Substitutions in a nanobody designed against the glucose-specific EIIA component of the PTS system

The starting design was a 120-residue nanobody (VHH) that met its target, the glucose-specific EIIA component of the PTS system, mainly through CDR3. All binding effects described here, like the structures behind them, were predicted by computation and not measured in a laboratory.

Target sequence: MGLFDKLFGSKQKESQEIKIYAPLTGEIVNIEDVPDVVFSEKIVGDGVAIRPSGDTIVAPVNGTIGKIFETNHAFSIESEEGVELFVHFGIDTVELKGEGFTRLAQEGQTVKVGEPIIKFDLALLEGKAKSVLTPIVISNMDEISNLSKLNGQVVAGESVVLTLTK

Starting nanobody: DVQLVESGGGLVQAGGSLGLSCAASGTISTYNVAGWYRQAPGKQREMVATSFPDGKTKYADSAKGRFTISRDNAKNTVYLQMNSLKPEDTAVYYCNYVVYYPDLGFLSYWGQGTQVTVSS

Predicted structure:
């Protein structure tokens, strides 16, 4: 348990995989295909988007909610591992002034994966929003060593959408 | 709030040049994304050129080598210099700013558009 455990333990900790779960049910879409330059060119960060098919946005990580925007269309969350995430429902959805969204959680609230944060009325939003494609991005990419993106159909709070190491 | 005014459009012969400008009024953070889009009759609006906060630029394939986006931050103005114009460049050109606000997130502002017509 001496010097070798220190060396091996340090190397093992640096390579630990962190999982980011789907914050909403739907289909993964490449972030580059989102019709908004701040997401598609990764100005905000790197990640994926989801084409939604459910009605609730849930916590994608165990962590603490940072900001929930005034119109309830987007939020930030920091994981227990220090990963900073930004989840933004749809595109230009701030212009709906909160219509179609119901806040279920509070800023500063500690949550576990799958806990509800925002409820949304998908039928209404599909009729009014520019796009319902929903970016899920890591906003502190300078602290991330590897990022792997999954694809396909996902279930909120159950499916992994991103894996990474710090 | 922010208002965008485009100018510089008009009729020009193929092979000619036009300079577009877009002045932004109101309070606007220097950390923004500014760009030019165009929409030809019967087509979807498409990106032409984008200027990022870090000074990088991006161009549609159809614009590369002919168009140049630039800024004057002192005037809150973004420009599009269009050279070697072709009839297929005929469209309404729109200015766009995307600005971050701490309580609202990203807001996208659009101008009214300016017509560019390139005759053969």
């Amino acid at each position: 348990m001496g010097l070798f455990d220190k060396l091996f333990g340090s190397k093992q900790k640096e390579s630990q995989e962190i999982k980011i779960y789907a914050p909403l049910t739907g289909e993964i879409v490449n972030i580059e295909d989102v019709p908004d330059v701040v997401f598609s060119e990764k100005i905000v960060g790197d990640g994926v988007a989801i084409r939604p098919s459910g009605d609730t946005i849930v916590a994608p990580v165990n962590g603490t909610i940072g900001k929930i925007f005034e119109t309830n269309h987007a939020f930030s969350i920091e994981s227990e591992e220090g990963v900073e995430l930004f989840v933004h429902f749809g595109i230009d959805t701030v212009e709906l002034k909160g219509e179609g969204f119901t806040r279920l959680a509070q800023e500063g609230q500690t949550v576990k994966v799958g806990e509800p944060i925002i409820k949304f009325d998908l039928a209404l939003l599909e009729g009014k929003a520019k796009s319902v494609l929903t970016p899920i991005v890591i906003s502190n990419m300078d602290e991330i060593s590897n990022l792997s993106k999954l694809n396909g159909q996902v279930v909120a709070g159950e499916s992994v959408v991103l894996t990474l190491t710090k | 709030d922010v208002q965008l005014v485009e100018s510089g459009g008009g009729l020009v012969q193929a092979g000619g040049s036009l300079g577009l400008s877009c002045a932004a009024s109101g309070t606007i953070s220097t950390y923004n994304v500014a760009g030019w889009y165009r929409q030809a009759p019967g087509k979807q609006r498409e990106m032409v050129a984008t200027s990022f906060p870090d000074g990088k630029t991006k161009y549609a394939d159809s614009a590369k080598g002919r168009f140049t986006i630039s800024r004057d931050n002192a005037k809150n103005t973004v420009y599009l210099q269009m050279n070697s114009l072709k009839p297929e460049d005929t469209a309404v050109y729109y200015c766009n700013y995307v600005v971050y606000y701490p309580d609202l997130g990203f807001l996208s502002y659009w101008g009214q558009g300016t017509q560019v017509t390139v005759s053969s």

Residues are numbered sequentially along each chain, without an antibody numbering scheme. In CDR3, the binder's V98 rested on target V38, Y100 on target F69, and F106 on target V38, V44 and F86. Binder L104 and L107 shared target V94, with L104 also lying against target E70. Binder D103 formed a salt bridge with target K67 and a backbone-to-backbone hydrogen bond with target E70. In CDR1, binder V33 contacted target V37. In CDR2, binder F52 covered target V37, E41 and I43, and K58 formed a salt bridge with target E41.

Each mutant was built on the current lead, initially the starting design, and compared with it. Substitutions always refer to the binder.

(1) The V33->F/D103->N/L107->A change was predicted to hurt binding severely. No reliable pose emerged. The mutant enlarged the side chain on target V37, removed the charge paired with target K67 and shortened a leucine on target V94. Any of these could have been responsible, and the starting design remained the lead.

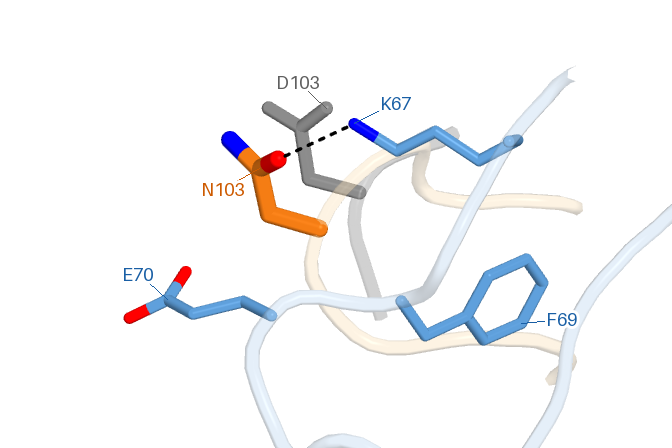
D103->N near target K67, F69 and E70, with the old side chain in gray, the new one in orange and target residues in blue. Throughout, dashed lines are the polar contacts of just the one model drawn; only those that persist from model to model count as bonds in the text.

(2) With V98->I swapped in, the nanobody became a stronger binder in the model. Both residues packed against target V38. Isoleucine keeps valine's β-branch and adds a carbon, so it probably filled this hydrophobic contact more completely. The mutant became the current lead.

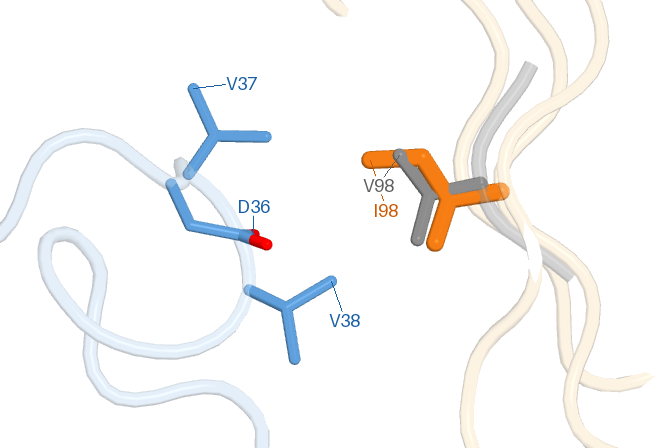
V98->I beside target D36, V37 and V38.

(3) Against the current lead, the Y101->H/P102->E mutant was predicted to be the stronger binder. Histidine, like the tyrosine before it, only grazed target F69. Binder P102 had brushed target K67 and F69, whereas E102 made a backbone hydrogen bond to K67. Replacing proline frees a backbone amide and loosens the loop, which may have helped, although neither substitution was tested alone. Both were carried forward.

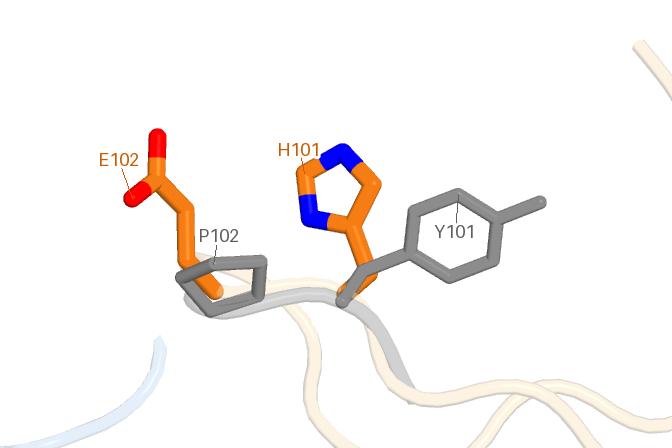
P102->E and Y101->H, with no target residue near enough to be drawn.

(4) The K58->Y change in CDR2 weakened predicted binding. Tyrosine still lay against target E41 but could not reproduce the salt bridge, and binder F52 lost its contact with target V37. A positive charge apparently suited this acidic neighbour better than an aromatic ring did, and K58 was kept.

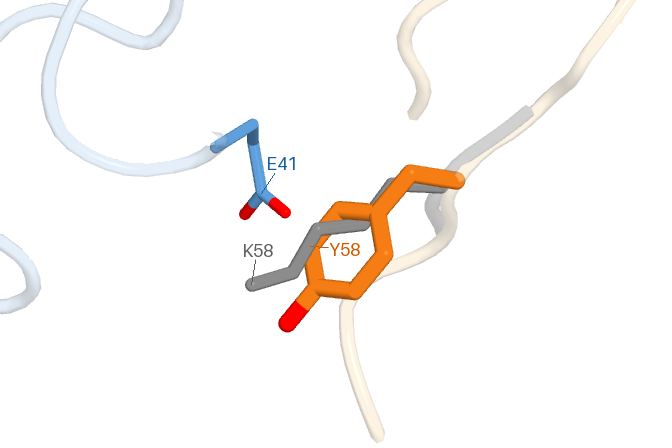
K58->Y beside target E41.

(5) Introducing I98->L gave a much weaker binder in the calculations. Isoleucine had packed against target V38, while leucine only skimmed V37 and V38. Binder F106 also lost target V44, and new contacts from binder Y31 and P53 to target I43 did not compensate. Because the two residues are isomers, the position of the branch probably mattered more than size. I98 stayed.

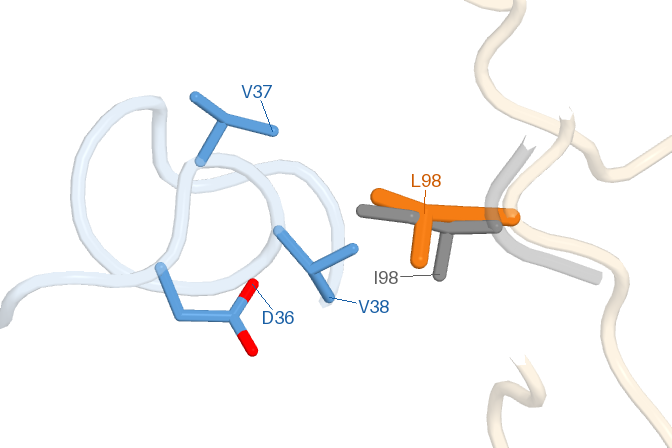
I98->L beside target D36, V37 and V38.

(6) Relative to the current lead, the G105->S mutant was computed to bind far more weakly. Glycine had scarcely reached target F69. Serine pressed against target K67 and F69, but the nanobody adopted a different pose. The loop may need glycine's small size or backbone freedom here, and the substitution was dropped.

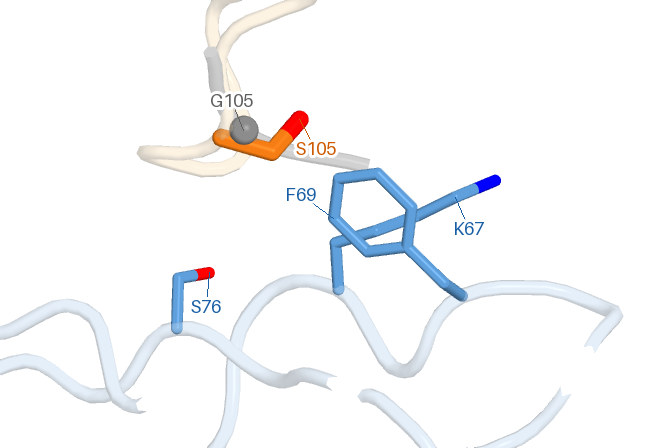
G105->S near target K67, F69 and S76, with the old binder laid onto the new pose.

(7) The I98->L/Y100->I/L104->F change was predicted to hurt binding. Binder L98 contacted target V38 in this setting, but I100 had no stable partner where tyrosine had met target F69. F104 kept target V94 and exchanged E70 for T71. The pose shifted, bringing the binder's framework residues Y37 and M47 onto target V37 and E41, while binder F52 left both and K58 stopped packing on E41. The loss was smaller than with I98->L alone, suggesting that its cost depended on context. The lead was unchanged.

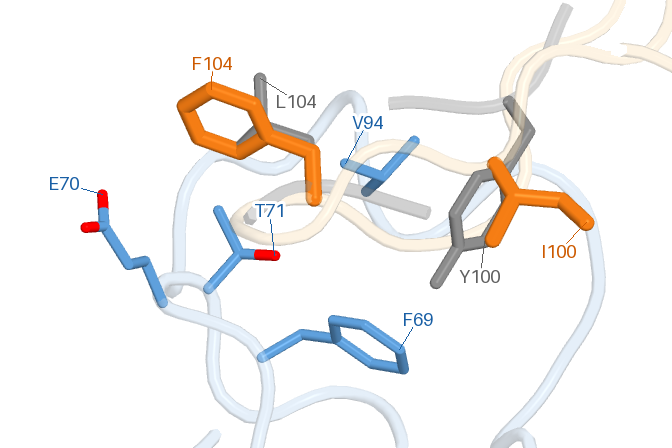
L104->F and Y100->I near target F69, E70, T71 and V94.

(8) With T50->V/Y100->L/L104->F in place, the nanobody was expected to bind more weakly. Binder position 50, in CDR2, moved from a marginal contact with target V37 to one with I43. L100 only grazed target F69, and F104 again lay on target T71 and V94. Binder Y37 and M47 once more took over from F52 and K58 at target V37 and E41, while binder V33 gained target I43. The recurrence suggested that L104->F or the removal of Y100 encouraged this rearrangement. The mutant was not retained.

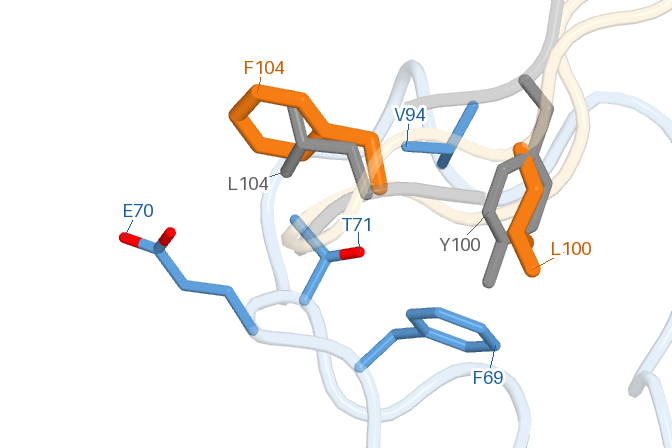
L104->F and Y100->L near target F69, E70, T71 and V94.

(9) Compared with the current lead, the Y31->W/D103->K/S108->F mutant was a much weaker binder by prediction. In CDR1, tryptophan lost the hold that Y31 had on target I43. K103 kept the backbone hydrogen bond to target E70 and removed the like-charge pairing with it, but gave up the salt bridge to target K67. F108 reached target V38, whereas serine had only brushed D92, and binder F52 lost target V37. The charge reversal was a plausible but unisolated cause, and all three substitutions were discarded.

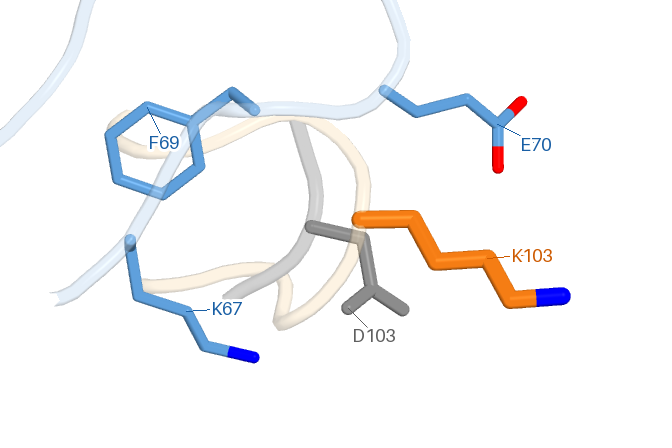
D103->K near target K67, F69 and E70.

(10) The Y31->M/K58->H/L104->V change sharply reduced predicted binding. Binder M31 made only glancing contact with target I43, which binder P53 now met. H58 replaced the salt bridge to target E41 with a hydrogen bond. V104 retained target E70 and V94, but binder Y100 came away from target F69. Several interactions had thus changed together, and the lead stood.

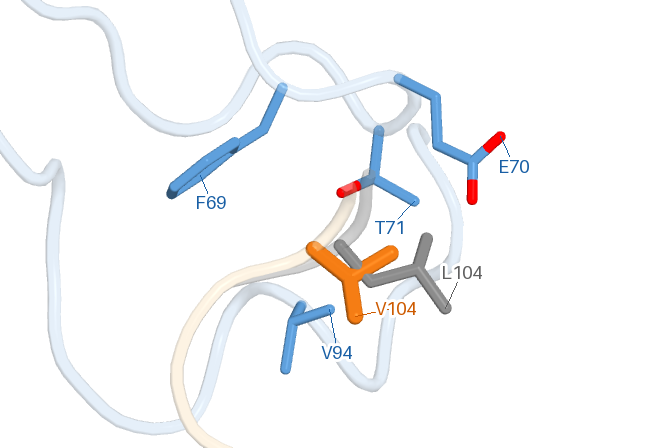
L104->V among target F69, E70, T71 and V94.

(11) Swapping in L104->V alone left a far weaker binder in the model. Valine kept leucine's partners, target E70 and V94, yet binder Y100 again lost target F69, while binder Y31 and P53 gained contacts at target I43. This substitution was therefore sufficient for a large loss like the preceding one. The shorter side chain may have seated the loop differently, and L104 was retained.

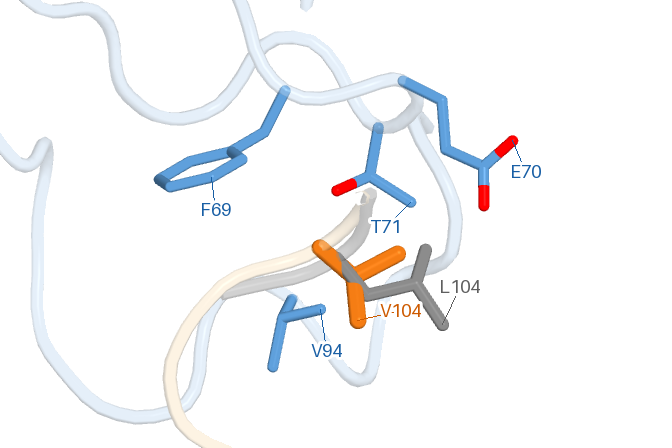
L104->V as a single substitution, with target F69, E70, T71 and V94.

(12) Set against the current lead, the I98->H/D103->W mutant was predicted to bind much more weakly. H98 stayed on target V38 and added a hydrogen bond to target D36, and binder V33 also reached V38. W103 preserved the backbone bond to target E70 but not the salt bridge to K67, and binder Y100 lost target F69. A polar ring on a hydrophobic patch and the missing charge could each have contributed. Neither substitution was kept.

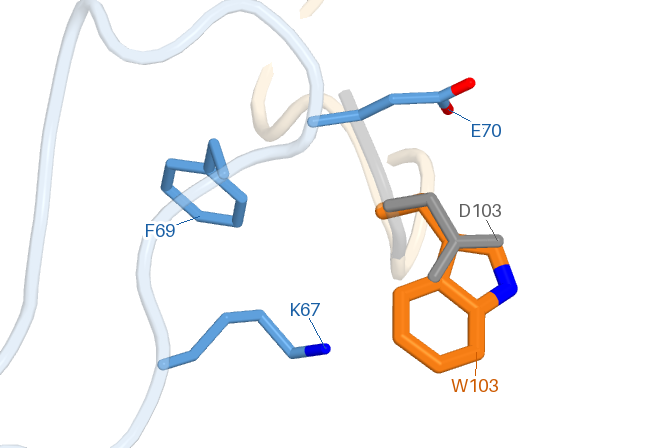
D103->W near target K67, F69 and E70.

(13) The Y100->N/G105->K change was computed to be very damaging to binding. The complex could not be modelled with confidence. Asparagine removed the ring that had rested on target F69, and lysine put a long, charged side chain close to that same residue. The result agreed with the earlier sensitivity of binder G105 without isolating it, and the lead remained.

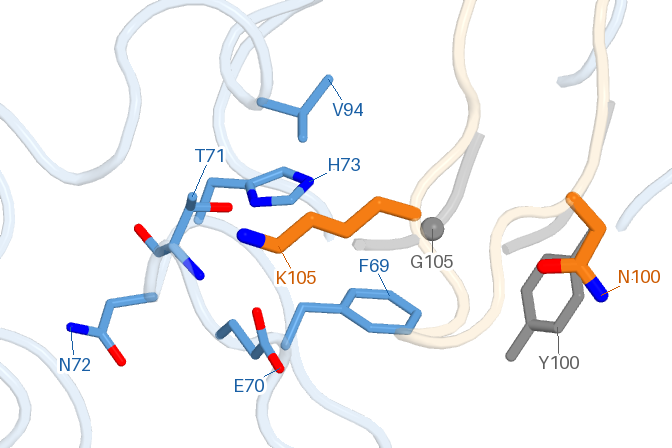
Y100->N and G105->K laid onto the earlier design's pose, with target F69, E70, T71, N72, H73 and V94.

(14) With G105->W/F106->H introduced, predicted binding became far weaker. Again no dependable pose was found. Tryptophan may have crowded the loop beside target F69, while histidine brought polarity to the spot where phenylalanine had covered target V38 and V44. The pair was set aside.

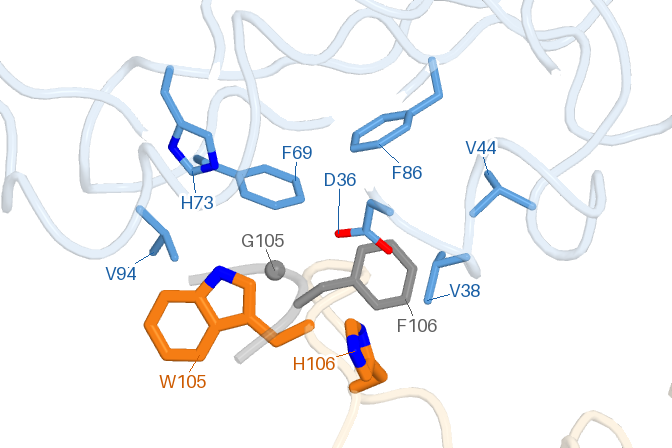
G105->W and F106->H with target D36, V38, V44, F69, H73, F86 and V94.

(15) Against the current lead, the Y100->M/F106->P/S108->L mutant was expected to be the stronger binder. Binder position 100 moved from target F69 to V44, a former partner of F106, while P106 packed against target V38 and F86. L108 covered target V37 and V38, where serine had only skimmed D92. The pose shifted: binder Y37 gained target V37 and E41, both of which F52 left, K58 stopped packing on E41, and binder V33 reached target I43. The new side chains seem to have shared out the hydrophobic surface more effectively, though none could be credited individually. This mutant became the current lead.

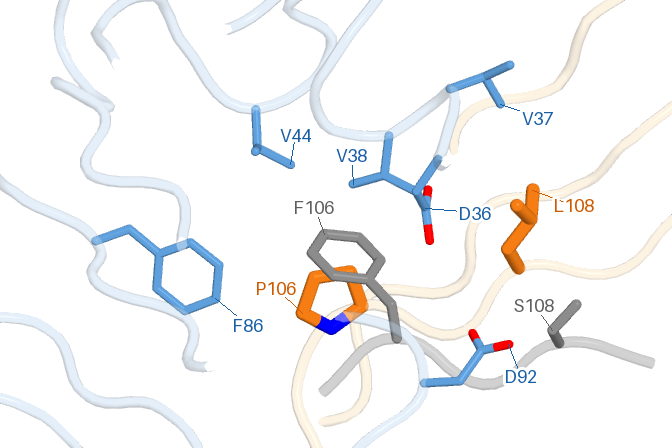
F106->P and S108->L with target D36, V37, V38, V44, F86 and D92.

(16) The V33->Y/F52->H change was predicted to impair binding greatly. Both original residues had rested on target I43. Y33 still did, but H52 had no lasting contact. At target E41, binder Y37 lost its packing and binder K58 lost its hydrogen bond to the target backbone. A bulkier side chain at 33 or a more polar one at 52 may have unsettled this edge of the interface, and the lead was kept.

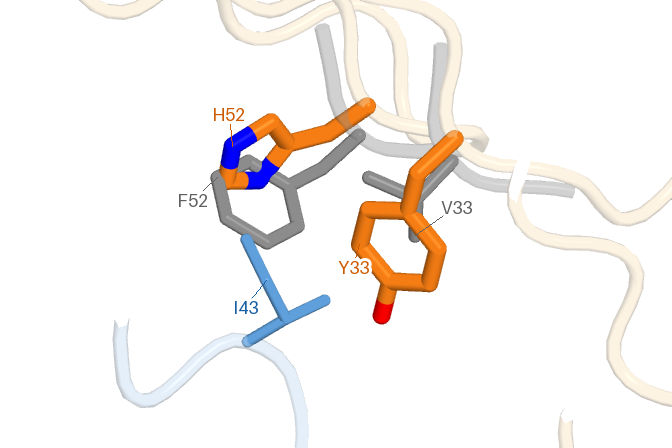
V33->Y and F52->H beside target I43.

(17) Swapping in L107->W produced a much weaker binder in the calculations. Tryptophan contacted target V94 just as leucine had, so the contacts did not explain the loss. The large ring may simply have fitted poorly. L107 stayed.

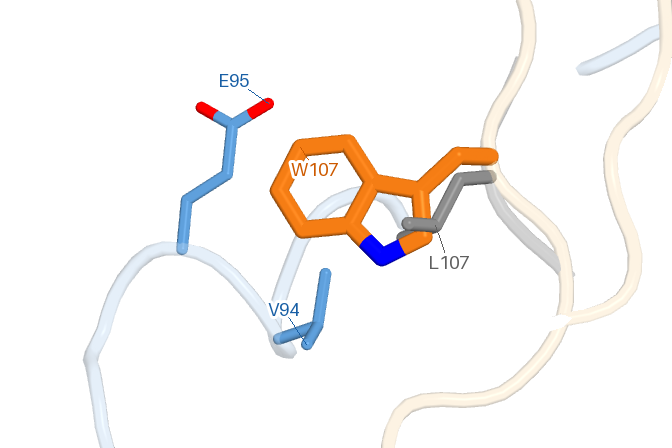
L107->W near target V94 and E95.

(18) Relative to the current lead, the P106->V mutant was predicted to be the weaker binder. Valine kept proline's contacts with target V38 and F86, but binder Y37 lost target E41. In this pose, proline's constraint on the backbone may have helped to position the loop. P106 was retained.

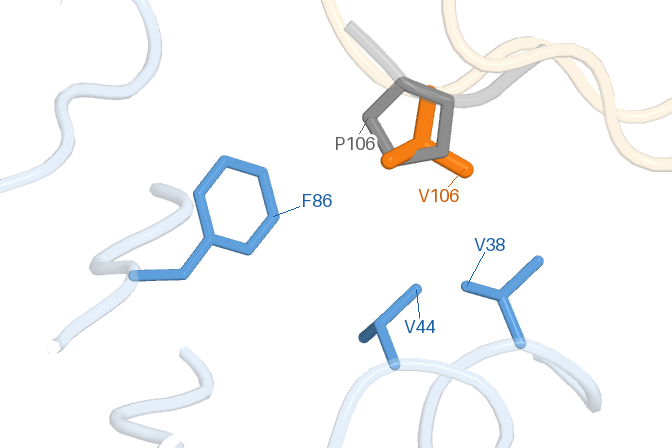
P106->V with target V38, V44 and F86.

The best design overall was mutant 15, which carried V98->I/Y100->M/Y101->H/P102->E/F106->P/S108->L. It was predicted to bind far better than the starting design, and its interface was modelled with confidence.

Final nanobody: DVQLVESGGGLVQAGGSLGLSCAASGTISTYNVAGWYRQAPGKQREMVATSFPDGKTKYADSAKGRFTISRDNAKNTVYLQMNSLKPEDTAVYYCNYIVMHEDLGPLLYWGQGTQVTVSS

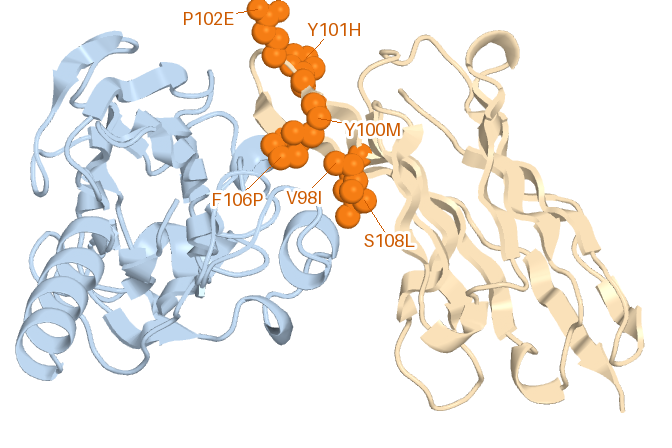
The whole final complex, with the target in pale blue, the binder in pale orange and side chains that differ from the start as orange spheres.

Taken together, the predictions favored nonpolar coverage of target V37, V38, I43, V44 and F86. Binder I98 served V38 and I43, and its β-branched shape appeared preferable to leucine. Binder M100, P106 and L108, introduced as a set, covered V44, F86, V37 and V38. Binder V33 and F52 supported I43, while the framework's Y37 and W110 met V37. At target V94, the models favored leucine at both binder 104 and 107.

At the polar margins, the predictions favored binder D103, paired with target K67 and bonded through its backbone to target E70, although it was never replaced alone. They also favored lysine at binder 58 near target E41, which in the final pose it held by a hydrogen bond to the backbone, alongside packing from binder Y37 and M47. They argued against adding a side chain at binder G105, shortening L104, placing tryptophan at 107 or exchanging P106 for valine. Mutants that put histidine against the hydrophobic patch also fared poorly in the models, though always with another substitution present.